# Substitutions in a helical minibinder against a molybdopterin synthase sulfur carrier subunit

A phenylalanine on a β-strand is the bulkiest hydrophobic residue of the site examined here, on the sulfur carrier subunit of a bacterial molybdopterin synthase. Leucines and an alanine lie alongside it, bordered by loops. Everything said here about structure and binding derives from computational prediction, not measurement.

Target sequence: MVKVHIPQLFRQQAGGATTVEATGTTLREIVADLVRQFPALENRVIDDAGIRPEILLAVGADEAFDANQAVAPGSEVFILPAIAGG

Starting binder sequence: MAASRAARRRMRRRLRVALRFFLEFLRILLEALLENGSPSRETLDNFADARRFFDRVIREFLREERRLRRRRRRRRRRR

Structure prediction before any mutation:
């Protein structure tokens, strides 16, 4: 199980939840499990090309760049809006 | 000395990312206060999200600092 922190950007799509428990061994699998729980999140965090450019994903304290990167059980995942320069 | 160059680079990266988020949303919050007297719920929630991530990164930093201090003490005792 992985605890996923849901940002304000997706709060409504996640039913108002600030955290969601998800299963999976990679970021792609974890986000797919989130989409299974909340279909409105489809293609908003990860799509066929990888992590959406408007999204920052972190595993614990580490920013992630690879949708296929492994995630250990008991990890925390943060979904945040990427900050554009302006 | 025991900390690798890679570990220090990773820590700096973590801090840079988290601090950038925190300061940007703090700036947005303060601008809303100055312009409107009150920030929106969205602005408050964005700041809270950034603060939670910053808190996680700070906790990891403090844990790593304690671990490195213990490693330095062990090496010194063996000498």
């Amino acid at each position: 199980m992985v605890k996923v922190h849901i940002p304000q950007l997706f709060r409504q799509q996640a039913g108002g939840a600030t955290t969601v428990e998800a299963t999976g061994t990679t970021l792609r699998e974890i986000v797919a499990d989130l989409v299974r729980q909340f279909p409105a999140l489809e293609n908003r965090v990860i799509d066929d090309a990888g992590i959406r450019p408007e999204i920052l994903l972190a595993v614990g304290a580490d920013e992630a760049f690879d949708a296929n990167q492994a995630v250990a059980p008991g990890s925390e995942v943060f979904i945040l809006p990427a900050i554009a320069g302006g | 000395m025991a900390a690798s160059r890679a570990a220090r680079r990773r820590m700096r990266r973590r801090l840079r990312v988290a601090l950038r988020f925190f300061l940007e949303f703090l700036r947005i919050l303060l601008e809303a206060l100055l312009e409107n007297g009150s920030p929106s719920r969205e602005t408050l929630d964005n700041f809270a999200d950034a603060r939670r991530f910053f808190d996680r990164v700070i906790r990891e930093f403090l844990r790593e600092e304690r671990r490195l201090r213990r490693r330095r003490r062990r090496r010194r005792r063996r000498r």

The 79-residue binder met the target with two helices. On the first, Arg14 paired with target Asp62, while Phe21 and Phe25 lay against the target's C-terminal stretch. On the second, Asp49 met the target loop containing Pro7 and Gln8, and Phe53 rested on target Ala58, Phe78 and Leu80. Each variant was made from, and compared with, the best design so far, termed the working design.

## R20Y and F21Y

With R20Y and F21Y, predicted affinity was lower than that of the starting design. On the first helix, Arg20 had only grazed target Ile83, and Tyr20 found no lasting partner. Tyr21 gained a hydrogen bond to the backbone of target Pro81 but gave up target Leu56, possibly a poor exchange, although the two substitutions were not separated.

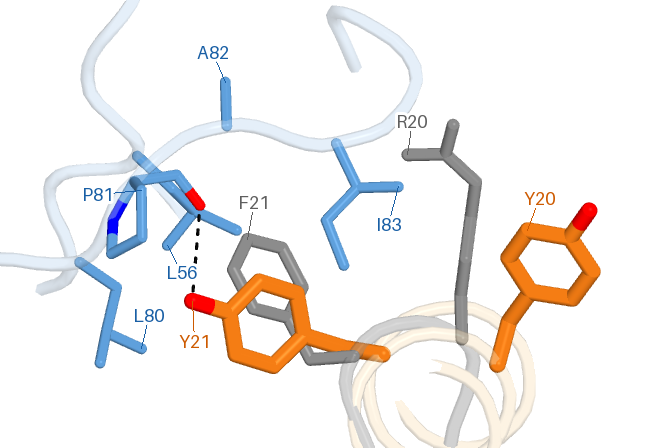
R20Y and F21Y near target Leu56, Pro81 and Ile83, with old side chains gray, new ones orange and target residues blue. The close-ups each come from a single predicted structure, whose polar contacts are dashed; only those that persist from model to model count as bonds in the text.

## A50I and F53W

For this binder, A50I with F53W was predicted to help binding. On the second helix, Trp53 kept the phenylalanine's contacts, added target Leu56 and hydrogen-bonded to the backbone of target Gly60, as an indole NH can and a phenyl ring cannot. Ile50 brushed target Leu56, Leu80 and Pro81, where alanine had made no steady contact. The binder also shifted, drawing Phe21 away from target Leu80, Pro81 and Ile83. Both substitutions entered the working design.

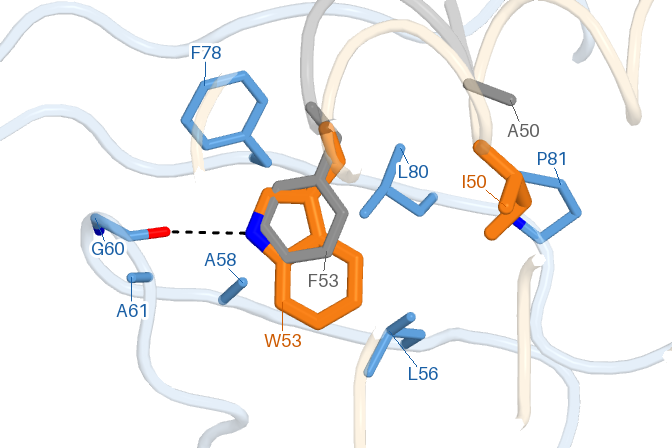
A50I and F53W with target Leu56, Gly60, Phe78 and Leu80.

## D49E

The D49E substitution greatly reduced predicted affinity, and the binder could no longer be placed reliably. Asp49 had lain against target Pro7 and hydrogen-bonded to the backbone of target Gln8. Since glutamate keeps the charge and adds only a methylene, the carboxylate's reach probably mattered.

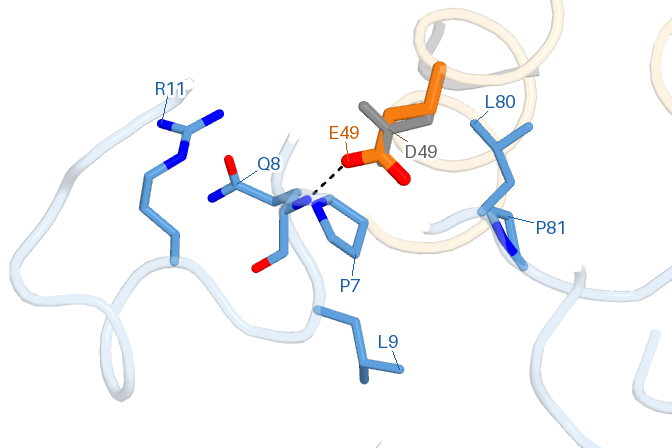
D49E beside target Pro7, Gln8 and Arg11.

## F25I and D49V

The likeliest reading of F25I with D49V was a large loss of predicted affinity. No dependable arrangement emerged. Phe25 had covered target Pro81 through Ala84, and valine cannot supply the side-chain hydrogen bond of Asp49, so either change could have contributed.

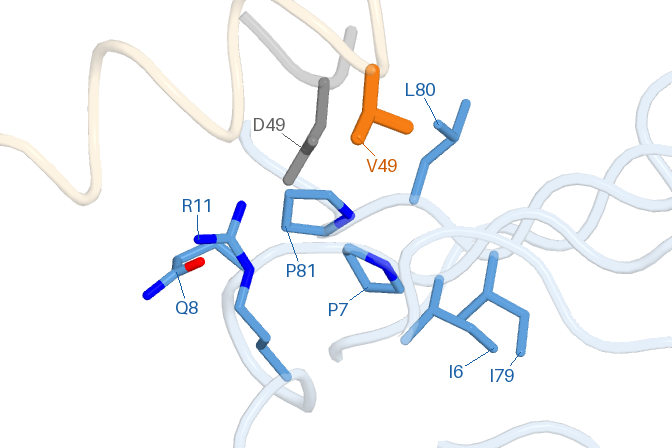
D49V beside target Pro7, Gln8 and Pro81.

## F21D and D45E

Carrying F21D and D45E, the modelled complex appeared far less stable. Phe21 had rested on target Leu56 and Glu63. Asp21 touched target Ile83 instead and brought a negative charge close to Glu63, a plausible source of repulsion. On the second helix, Glu45 met target Gln8 as aspartate had.

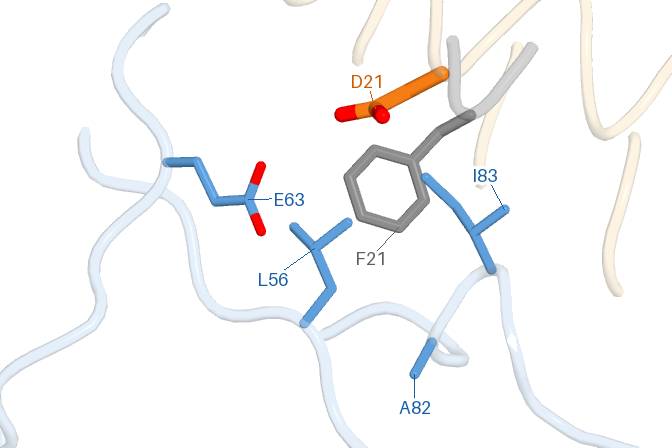
F21D among target Leu56, Glu63 and Ile83.

## R14F, V17S, F21L and N46E

Predicted affinity was much lower with R14F, V17S, F21L and N46E, and the binder's position was uncertain. The set removed the charge that paired with target Asp62, shrank two side chains facing target Glu63, and placed an acid where Asn46 had touched target Pro81. Their individual effects could not be distinguished.

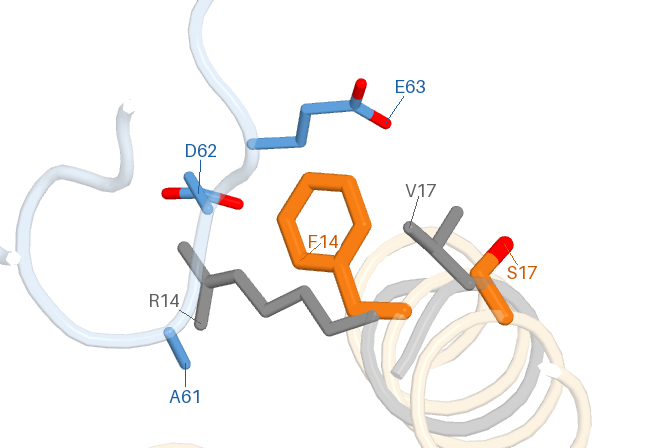
R14F and V17S, laid onto the earlier design's pose, with target Ala61, Asp62 and Glu63.

## V17I

V17I was expected to hinder binding. Both side chains lay against target Glu63 from the first helix, so the contacts did not explain the loss.

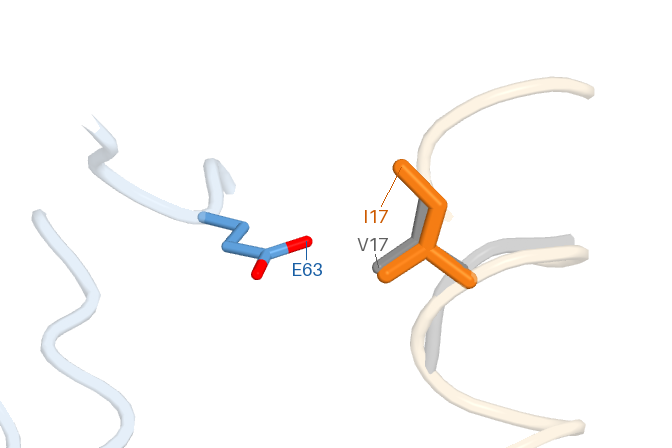
V17I beside target Glu63.

## R56Y

The R56Y substitution enhanced predicted affinity. Arg56, on the second helix, had formed a salt bridge with target Glu76 and touched target Phe78. Tyr56 packed against both and against target Gly60, suggesting that a broad ring suited this strand surface better than a flexible ion pair. It was carried forward.

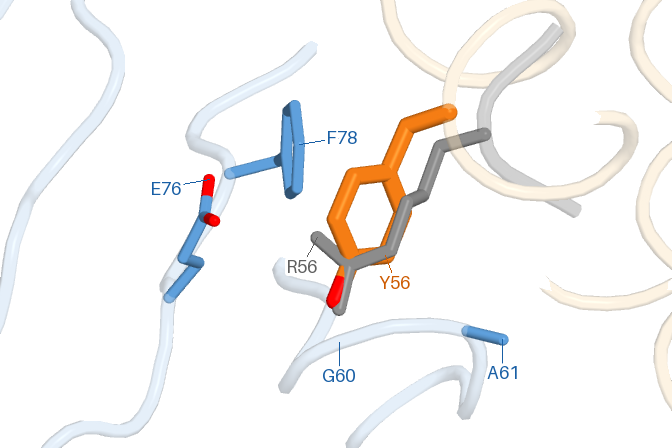
R56Y with target Gly60, Glu76 and Phe78.

## R14Y, D49I, W53M and Y56L

R14Y, D49I, W53M and Y56L together probably cost much of the predicted affinity. No trustworthy complex was obtained. The variant lacked the side chains that had bonded to target Asp62, Gln8 and Gly60, as well as both rings over target Phe78.

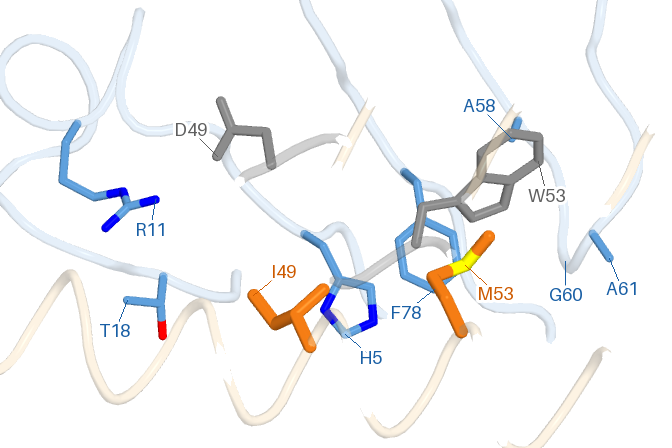
D49I and W53M with target Arg11, Ala58, Gly60 and Phe78.

## W53Y

With W53Y, the predicted complex appeared less stable than that of the working design. Tyrosine preserved the packing on target Ala58, Phe78 and Leu80 and the hydrogen bond to target Gly60. The contacts thus offered no clear cause, although the smaller ring may have filled the space less completely.

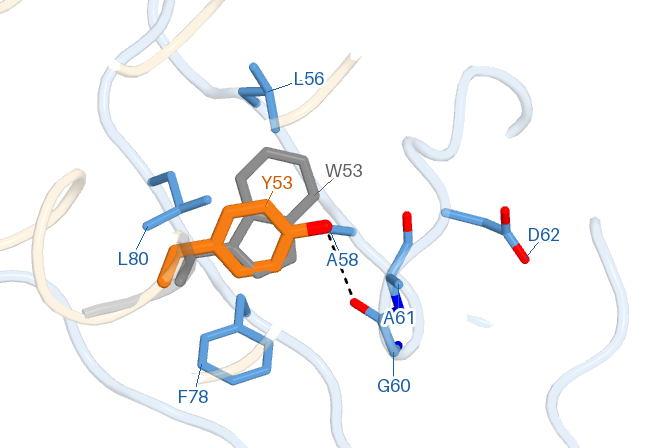
W53Y with target Ala58, Gly60, Phe78 and Leu80.

## D49F, I50F, Y56D and V57I

The variant bearing D49F, I50F, Y56D and V57I seemed to have far lower computed affinity, and its placement was unresolved. Phe49 could not replace the hydrogen bond to target Gln8, and Asp56 put an acid where tyrosine had met target Glu76. The other two substitutions enlarged side chains that had touched target Leu80 and Ala61, possibly crowding them.

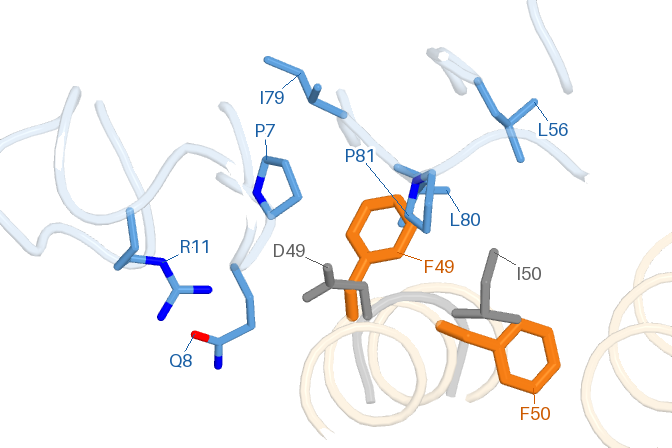
D49F and I50F, laid onto the earlier design's pose, with target Pro7, Gln8 and Leu80.

## F25E and W53M

F25E with W53M was predicted to hinder binding severely, leaving no credible binding mode. Glutamate introduced charge where Phe25 had covered the nonpolar target residues Pro81 and Ile83. Methionine offered neither tryptophan's flat face nor its donor for target Gly60.

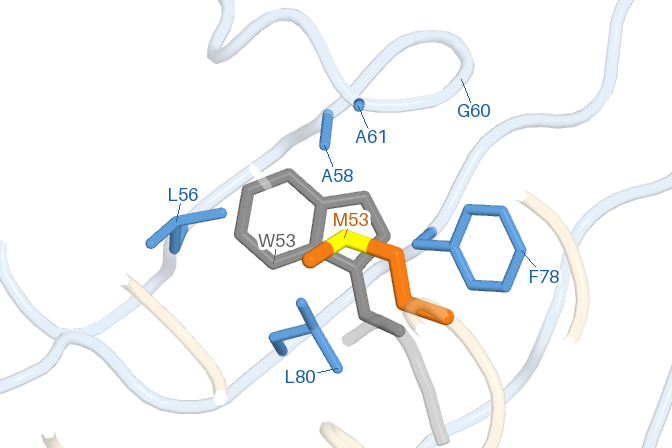
W53M with target Ala58, Gly60, Phe78 and Leu80.

## D45N

The D45N substitution was roughly neutral with respect to predicted affinity. Asparagine lay against target Gln8 just as aspartate had, implying that this contact did not need a charge. The working design kept Asp45.

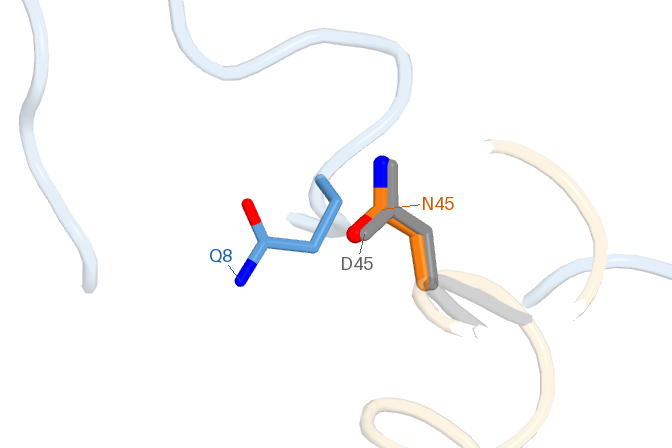
D45N beside target Gln8.

## D45T and W53R

For D45T with W53R, the prediction pointed to a large loss of affinity. Thr45 still touched target Gln8. Arg53 hydrogen-bonded to the backbone of target Gly60 and Ala61 and paired with target Glu63, but left target Ala58, while Val57 lost target Ala61. The added polar bonds may not have compensated for the missing ring.

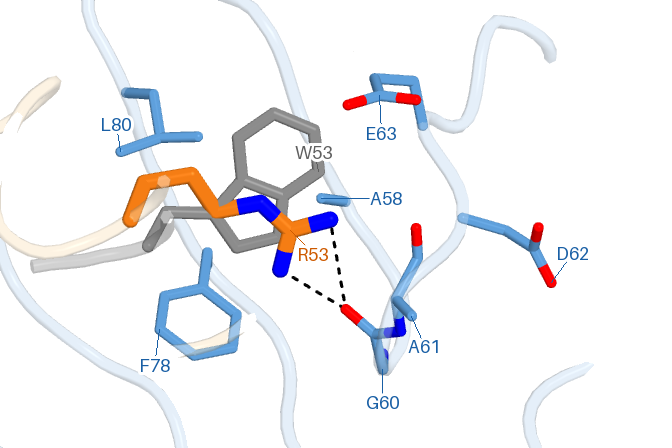
W53R with target Ala58, Gly60, Ala61 and Glu63.

## W53F

Carrying W53F, the modelled complex appeared far less stable. Phenylalanine retained target Ala58, Phe78 and Leu80 and added target Ala61, but lost the hydrogen bond to target Gly60. Tyrosine had kept that bond and suffered less, which suggested that the donor and the larger ring each contributed.

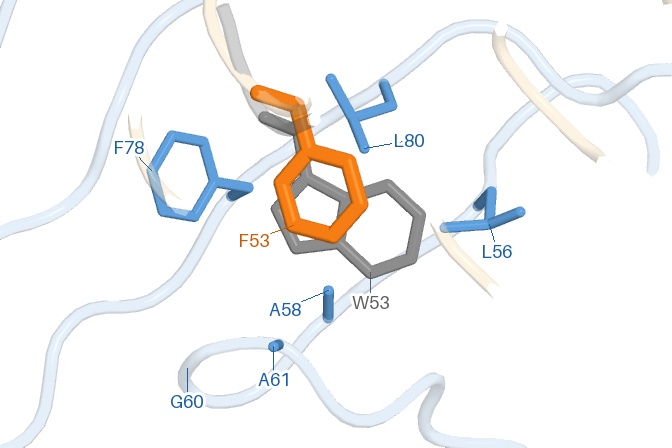
W53F with target Gly60, Ala61, Phe78 and Leu80.

## R14L, E24F, N46I and W53M

Predicted affinity fell steeply with R14L, E24F, N46I and W53M, and no convincing complex formed. Nonpolar side chains replaced polar ones that had met target Asp62, Ile83 and Pro81, and the indole was again absent. Methionine at position 53 was never tested alone, so its share remained uncertain.

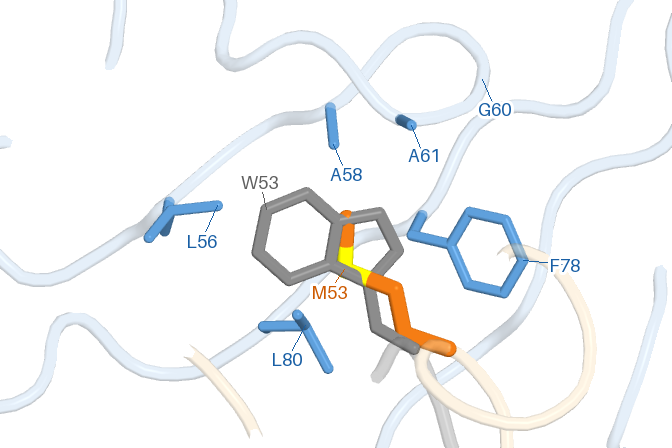
W53M near target Leu56, Ala58, Gly60 and Phe78.

## R14L and N46E

R14L with N46E was expected to weaken binding greatly. Glu46 still touched target Pro81, but Leu14 lost target Ala61 and Asp62. The binder moved: its Arg13 and Arg20 paired with target Asp62 and Glu63, while Phe21 left target Leu56 and Glu63, and Phe25 left target Pro81.

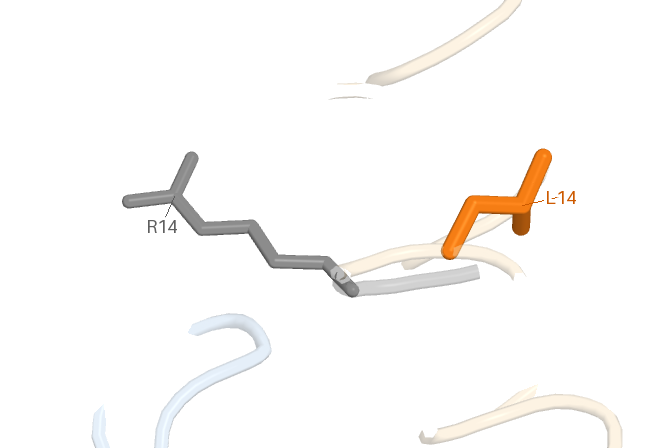
R14L, with the old binder laid onto the new pose and no target residue near enough to be drawn.

## R14V

The R14V substitution reduced predicted affinity. Valine made no sustained contact with the target, Arg13 again took over target Asp62, and Phe21 and Phe25 lost the same partners as in the preceding variant. A polar link from position 14 to Asp62 therefore seemed to hold the first helix in register.

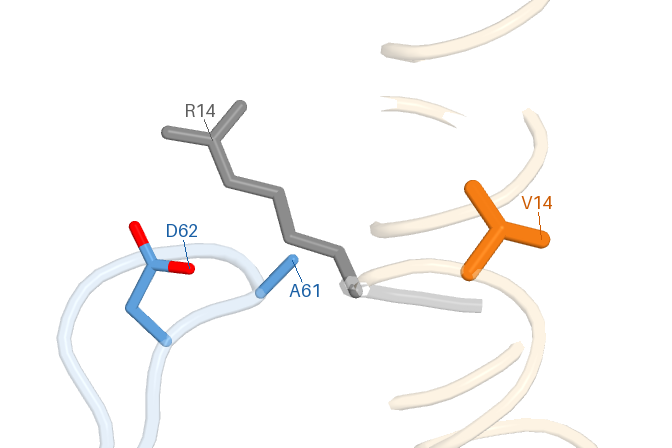
R14V near target Ala61 and Asp62.

## R14Q, F21H, F25A and R75G

The likely effect of R14Q, F21H, F25A and R75G was a gain in predicted affinity. Gln14 stayed on target Ala61 and Asp62, replacing the salt bridge with a hydrogen bond. His21 kept target Leu56, left target Ile83 and hydrogen-bonded to target Glu63. Ala25 only skimmed Ile83, which binder Ile28 and Ile50 now contacted, and Glu24 reached target Gly85. Position 75 made no steady contact before or after. All four substitutions were retained, though none could be credited individually.

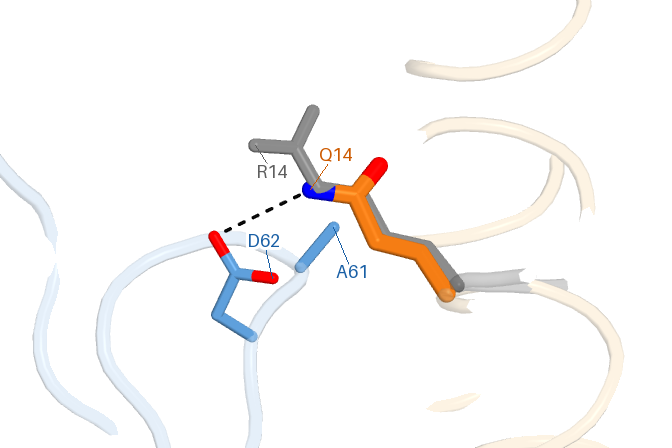
R14Q with target Ala61 and Asp62.

## The final design

The best design overall combined R14Q, F21H, F25A, A50I, F53W, R56Y and R75G. It was predicted to bind far better than the starting design, with a confidently modelled interface.

Final binder sequence: MAASRAARRRMRRQLRVALRHFLEALRILLEALLENGSPSRETLDNFADIRRWFDYVIREFLREERRLRRRRRRGRRRR

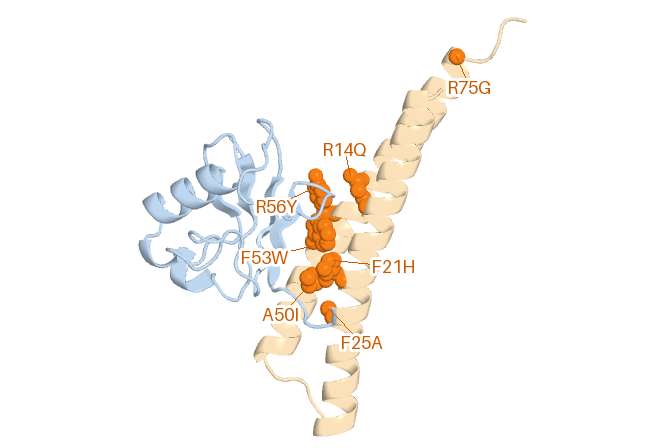
The final complex, with the target pale blue, the binder pale orange and side chains that differ from the start as orange spheres.

## What the target asks of a binder

The predictions favored two aromatic residues over the target's strands. Tryptophan at binder position 53 covered target Ala58, Phe78 and Leu80 while bonding to the Gly60 backbone, and tyrosine outperformed arginine at position 56. Aspartate was preferred at position 49, against the target's Pro7–Gln8 loop, where even glutamate was poorly tolerated.

Facing target Asp62 and Glu63, the favored design offered hydrogen-bond donors: glutamine at position 14, where arginine also held the contact, and histidine at 21. Isoleucines at 28 and 50 covered target Ile83, and in that setting position 25 needed no ring. Position 45 accepted aspartate or asparagine.

The predictions argued against smaller rings at 53, lengthening Asp49 or enlarging Val17 to isoleucine, and nonpolar residues at 14. On the weaker evidence of combined substitutions, they also disfavored non-aromatic residues at 53 and acids at 21 or 56, next to the target's own glutamates.